The target was proteasome assembly chaperone 4 from Calyptratae.

Target sequence: MEKFTSNNGLLTVGESKYMLRVLKMNGSTMLFISNVEPECLDEIAVAMEMPQDKKILGTTIFGTSSLSDSQFLAERLSKRFMRQFFVSLNVSTDRMLTPLFQEQLTIYINQHLNDFI

Starting nanobody, numbered sequentially along the chain: EVQLLESGGGEVQPGGSLRLSCAASGFTFSLRDMSWYRQAPGKQREWVSTILPNGTTRYAESVKGRFTISRDNAKNTLYLQMSSLRAEDTAVYYCATLDYRYLLFPDSPEAYYWGQGTLVTVKP

Backbone model:
Amino acid sequence: MEKFTSNNGLLTVGESKYMLRVLKMNGSTMLFISNVEPECLDEIAVAMEMPQDKKILGTTIFGTSSLSDSQFLAERLSKRFMRQFFVSLNVSTDRMLTPLFQEQLTIYINQHLNDFI
Amino acid sequence: EVQLLESGGGEVQPGGSLRLSCAASGFTFSLRDMSWYRQAPGKQREWVSTILPNGTTRYAESVKGRFTISRDNAKNTLYLQMSSLRAEDTAVYYCATLDYRYLLFPDSPEAYYWGQGTLVTVKP
Repeated sequence: MEKFTSNNGLLTVGESKYMLRVLKMNGSTMLFISNVEPECLDEIAVAMEMPQDKKILGTTIFGTSSLSDSQFLAERLSKRFMRQFFVSLNVSTDRMLTPLFQEQLTIYINQHLNDFI
Repeated sequence: EVQLLESGGGEVQPGGSLRLSCAASGFTFSLRDMSWYRQAPGKQREWVSTILPNGTTRYAESVKGRFTISRDNAKNTLYLQMSSLRAEDTAVYYCATLDYRYLLFPDSPEAYYWGQGTLVTVKP
């Protein structure tokens, strides 16, 4: 049985700072990332790897109706970890998935891996 | 600079075993996903196995139960223990690690750092 944990962190990407909240649950992980105040929940996406054919299935639960950074990130994390991920990116103006952001997020996840899986 | 050097390849009879090693340098090995890929003559490079920093492992269906991936973080070394080898396992085996700037595009060869490969030949 997996231990439920809740952890907060800070991600620095260039001069930008992002608050991270990570909730590890039984069989799934929720990741909230925000660079705005007040923090809000404007978008959530979920993704998982299907056991039968190893396809990644993802959807935006609410928020932007087309391709979203939250859904894209959820799909990538689910593929890497073979685990369900809920992802909420609370960013008011810009796309967050630049190469520098992705690199810093990956480093953070790898340094805190027990918080995610 | 990321460097990956495979060793341990050679000839083996069907049903035999080999252990491959990959010496890594130029990055923080203990924080990286590490993978093995292979390329048979005339075929595309295919994924074999991956081990995450926390020891979690994944395997291609074709090698499950026969191959075991492991890592020694103190020695910056990745291993692949191959057993019950078959003729179709004949290939050049490559050590690889993902360039984290390409997290969202991990299926492209350009997203990985590669070793030079080590040849495994399973006699017919």

All structures and changes in binding described here were predicted, not measured.

The L31Q/R101S form of the binder was predicted to grip the target less tightly than the starting design. In CDR1, L31 had rested against target N110 and hydrogen-bonded to it through the backbone, while R101 in CDR3 had lain against target E103. The candidate could not be placed reliably on the target, so neither mutation could be singled out.

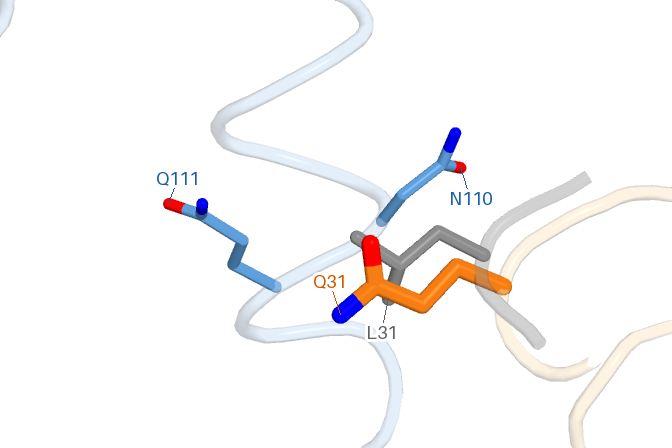
L31Q is shown near target N110 and Q111, with the old side chain gray, the new one orange and target residues blue. Dashes in these pictures mark polar contacts in a single prediction; some don't hold up in repeat predictions, and the text doesn't count them.

Due to R58E/P106W, the modelled interaction was undermined. R58 in CDR2 had hydrogen-bonded to the backbone of target K79 and touched M82, and P106 in CDR3 had sat against target R76. No dependable complex emerged. Glutamate cannot donate arginine's hydrogen bond, and replacing proline with tryptophan could have reshaped the loop, so either might have been responsible.

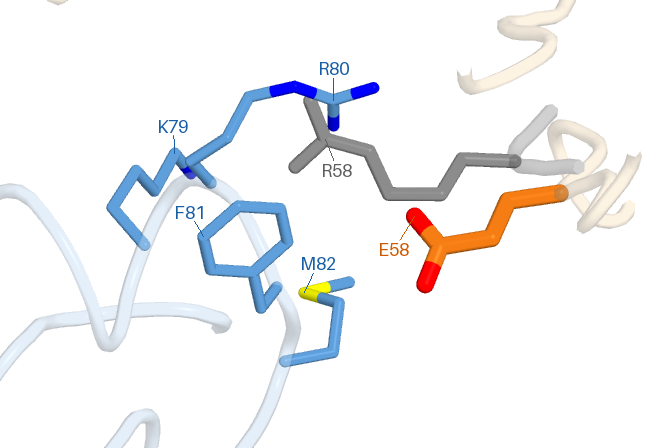
R58E is shown with target K79, R80, F81 and M82.

Given D33Y/P53Y, predicted binding dropped sharply. D33 in CDR1 had formed a salt bridge with target R80, and P53 in CDR2 had contacted target L113. The new arrangement was uncertain, but the pair removed a complementary charge and introduced large rings where there may have been room only for small residues.

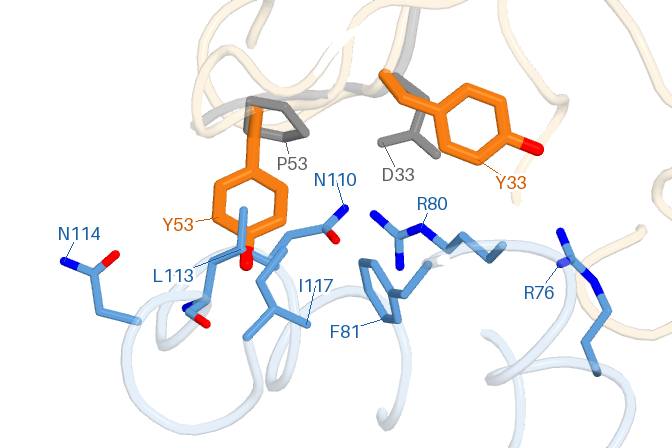
D33Y/P53Y is overlaid on the earlier design's pose, near target R80, F81, N110 and L113.

With the starting design as the baseline, L104Y raised predicted affinity. This CDR3 leucine had contacted target F72, L97 and Q102. Tyrosine kept L97 and Q102, including the backbone hydrogen bond to the latter, and exchanged F72 for L73 and M96. It also hydrogen-bonded to the backbone of M96, suggesting that the ring suited this largely nonpolar helical patch while the hydroxyl found a partner. This candidate became the working design.

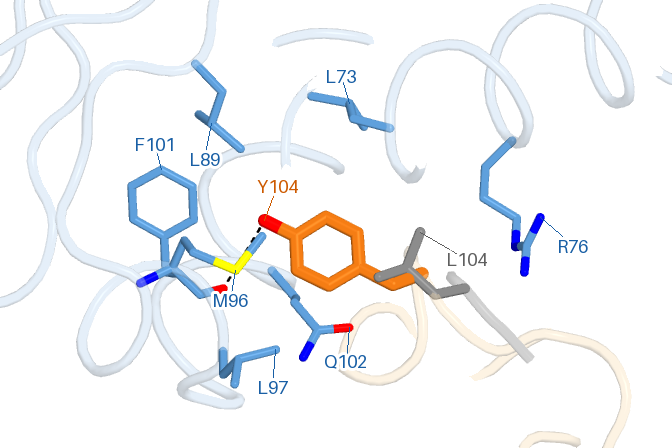
L104Y is shown among target L73, M96, L97 and Q102.

For Y100E/Y104L, the computed verdict was a greatly impaired binder. Y100 in CDR3 had lain across target E103, T106 and I107 and hydrogen-bonded to N110. There was no trustworthy structure to inspect, but the reversion presumably surrendered the previous gain, and glutamate may also have been repelled by target E103.

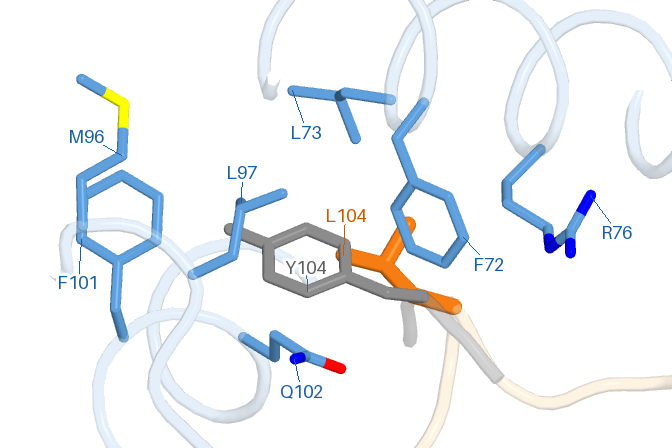
Y104L is shown with target F72, L73, M96, L97 and Q102.

It seemed from the prediction that R58I bound far less strongly than the working design. There, R58 had a salt bridge to target E49 as well as its K79 backbone bond and M82 contact. Isoleucine can supply neither polar interaction. Although its placement was unresolved, this lone mutation pointed to a need for arginine's reach, charge or hydrogen bonding.

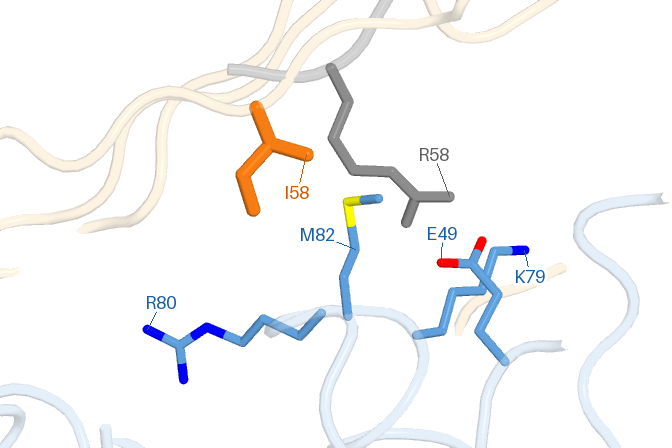
R58I is shown beside target E49, K79, R80 and M82.

The Y100L/Y104L form was expected to hold the target less tightly than the working design. Both CDR3 hydroxyls were removed, and with them the side-chain bonds to target N110 and the M96 backbone. No clear binding geometry was found. The penalty was milder than for Y100E/Y104L, consistent with leucine being easier to accommodate than an acid beside target E103.

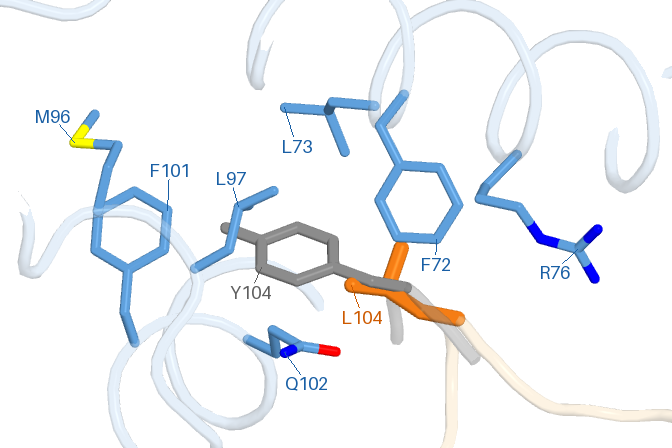
Y104L is shown against target F72, R76, M96, L97 and Q102.

Due to Y100Q/L103R, the predicted interaction was severely undermined. L103 in CDR3 had nestled against target L73, Q102 and L105, next to the stretch of helix covered by binder Y100. Forcing a long, charged arginine among those leucines was a plausible cause, but without a reliable model it could not be separated from the loss of the tyrosine.

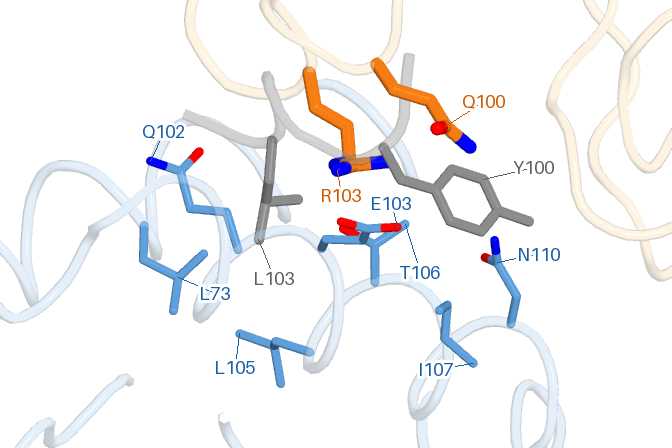
Y100Q/L103R is shown with target L73, Q102, E103, L105 and T106.

With L31N/Y100L, computed binding stayed about level, and the working design was retained. N31 preserved the backbone bond to target N110 but no longer packed against it. L100 still covered target E103, T106 and I107, losing the N110 hydrogen bond and gaining one from its backbone to T106. Elsewhere, binder R58 gained a bond to the target R80 backbone, while binder R101 lost one to Q102. Tyrosine therefore looked dispensable at 100, hinting that the Y100L/Y104L penalty had come mainly from position 104.

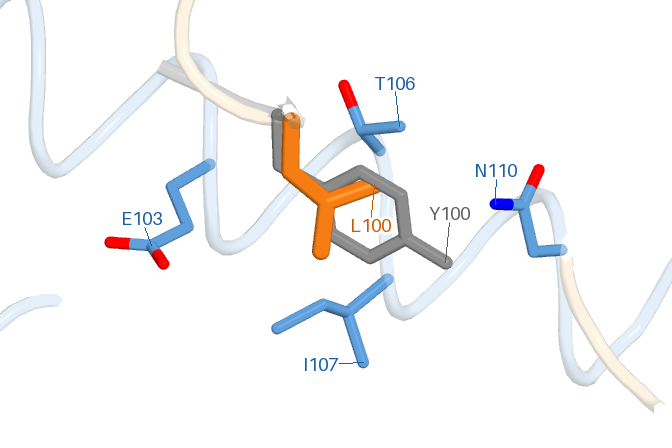
Y100L is shown alongside target E103, T106, I107 and N110.

Relative to the working design, L103S/A111Y raised modelled affinity, and both CDR3 mutations were carried forward. S103 gave up leucine's nonpolar contacts, kept the backbone bond to target Q102 and added a hydrogen bond to T106. Its neighbour Y104 shifted from target M96 toward R76, L77 and L105, possibly into space the leucine had vacated, while Y100 lost touch with target I107. Position 111 made no lasting target contact as either residue. Serine thus offered the more visible explanation, although an indirect contribution from Y111 remained possible.

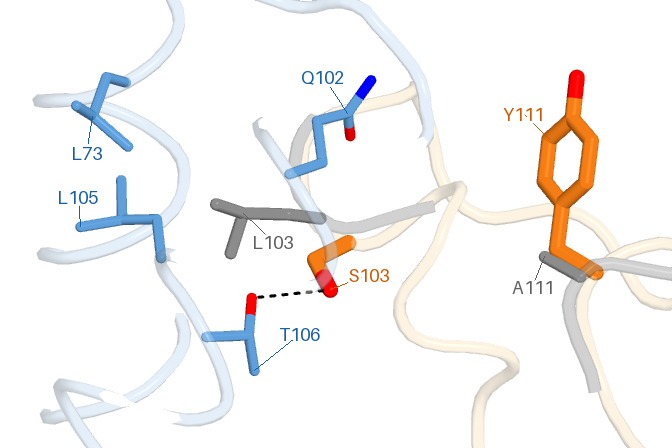
L103S/A111Y is shown with target L73, Q102, L105 and T106.

The predicted verdict on R32Y/Y104L was an improved binder, which became the working design. In CDR1, R32 had lacked a persistent contact, and Y32 only grazed target E103. L104 gave up tyrosine's contacts with target L73, R76, L77 and L105 and its hydrogen bond to T106, settling against M96 and Q102. Binder S103 gained a bond to the Q102 backbone and binder F105 reached target L97, although the R58 salt bridge to E49 was lost. Since tyrosine had earlier been preferred at 104, the best residue there may have depended on whether 103 was leucine or serine. The effect of R32Y was not isolated, however.

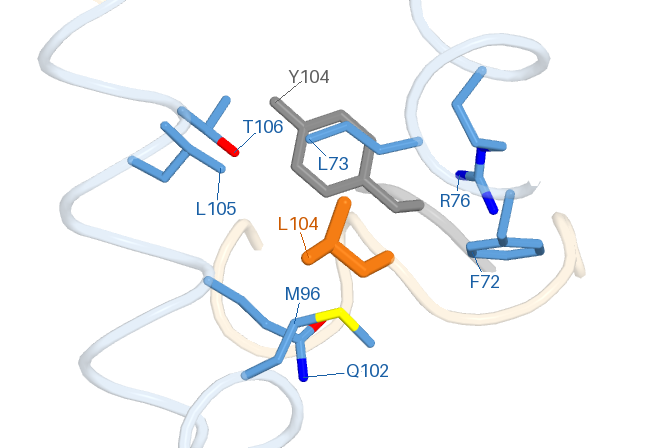
Y104L is shown among target L73, R76, M96, Q102 and T106.

Y102H/S103Y appeared, by computation, to bind less strongly than the working design. CDR3 position 102 only skimmed the target before and after. Y103 kept its backbone bonds and leaned on target L73, R76 and L77, but serine's side-chain bonds to T106 and the Q102 backbone disappeared. The added packing apparently did not repay that loss, though histidine may have contributed to the decline.

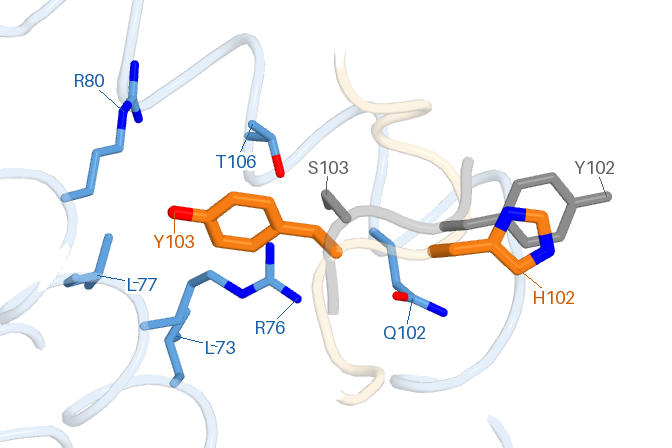
Y102H/S103Y is shown near target L73, R76, L77, Q102 and T106.

The Y100Q/S108N form was predicted to grip the target more tightly and became the working design. Q100 retained the backbone-to-backbone bond with target E103 and the packing against E103 and T106, but not the N110 hydrogen bond. Position 108, also in CDR3, had no stable contact either way. The gains appeared elsewhere: binder R58 recovered its salt bridge to target E49, Y102 met target P99, and L104 met target R76. Contacts at the mutated positions did not explain the improvement, which may have reflected a subtle resettling of the loops.

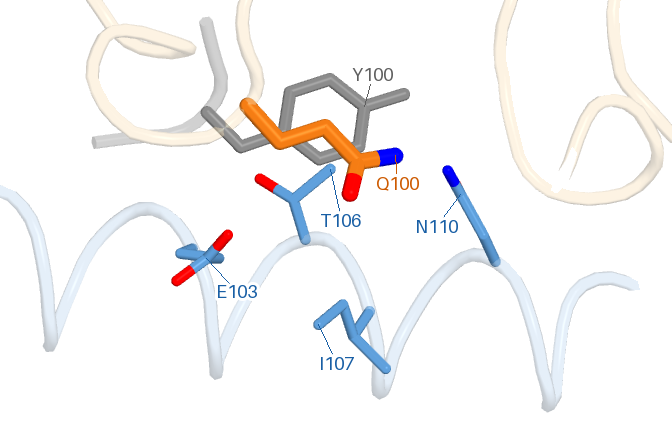
Y100Q is shown beside target E103, T106, I107 and N110.

Due to Y102H/L104D, the computed interaction was badly weakened. In CDR3, Y102 had rested on target P99, and L104 had fitted against target F72, R76, M96 and Q102. The candidate had no convincing placement. Burying aspartate beside phenylalanine and methionine would be costly, making L104D the likelier culprit, though it was not tested alone.

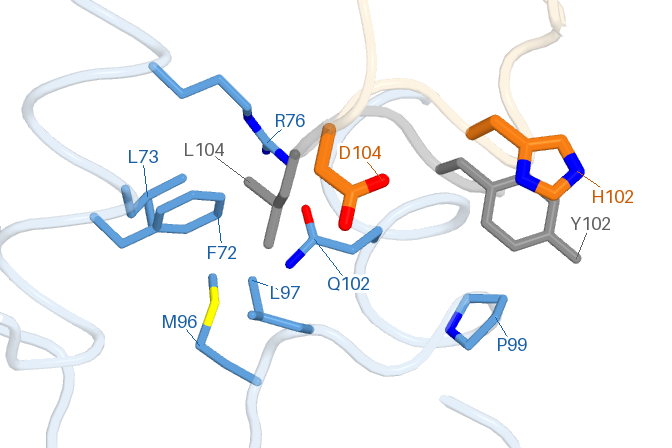
Y102H/L104D is shown with target F72, R76, M96, P99 and Q102.

Given R58Y/S103L, predicted binding fell steeply. Y58 lay against target F81 and M82 and bonded to the F81 backbone, but lost the E49 salt bridge and the K79 bond. L103 traded serine's side-chain hydrogen bonds for contact with target L73 and L105. Binder W47 picked up target M82, while Q100 let go of target E103 and Y102 of P99. The new hydrophobic contacts seemed a poor substitute for the polar ones, with neither mutation's share established.

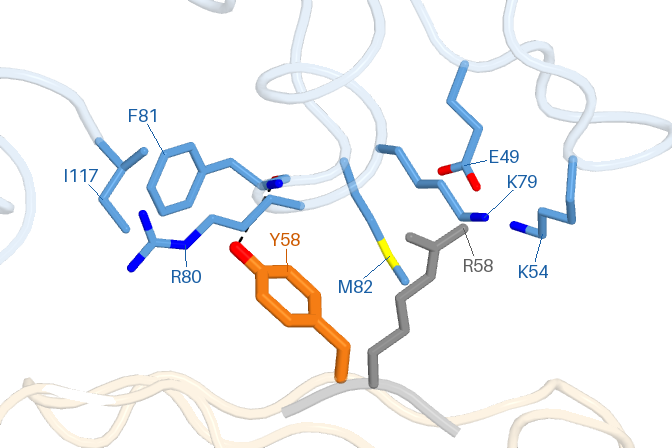
R58Y is shown near target E49, K79, F81 and M82.

The best design overall carried R32Y/Y100Q/L103S/S108N/A111Y, with leucine restored at 104. It was predicted to bind far better than the start, through a confidently modelled interface.

Final sequence: EVQLLESGGGEVQPGGSLRLSCAASGFTFSLYDMSWYRQAPGKQREWVSTILPNGTTRYAESVKGRFTISRDNAKNTLYLQMSSLRAEDTAVYYCATLDQRYSLFPDNPEYYYWGQGTLVTVKP

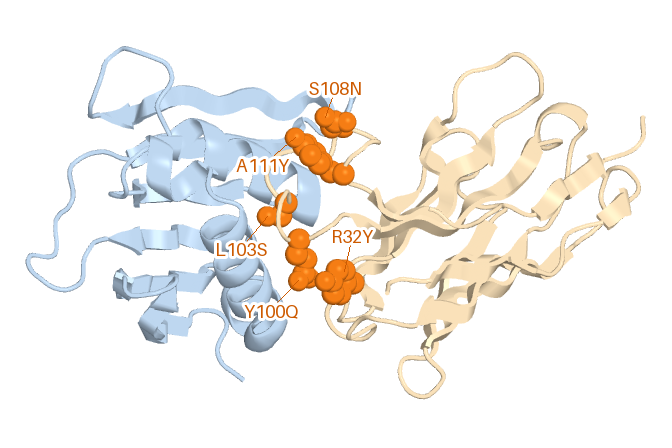
The whole final complex is shown with the target pale blue, the binder pale orange and side chains that differ from the start as orange spheres.

For this target, the predictions favored a CDR3 held against the helices by backbone hydrogen bonds to target R76, Q102 and E103. Binder position 103 did best as a small hydrogen-bonding serine facing Q102 and T106, and 104 as a hydrophobic residue, with leucine or tyrosine apparently preferred according to its neighbours. Position 100 accepted neutral tyrosine, leucine or glutamine, while Y102 and F105 covered target P99 and L97.

Outside CDR3, the clearest preference was for arginine at 58, reaching target E49 and the K79 backbone. The best design also kept acidic D33 and D107 opposite target R80 and K79, and L52, P53 and N54 against target F81 and L113, although none of these was tested alone. The predictions argued against replacing R58 and, less directly because the mutations came in pairs, against acids at 100 or 104, arginine or tyrosine at 103, and large rings at 33, 53 or 106.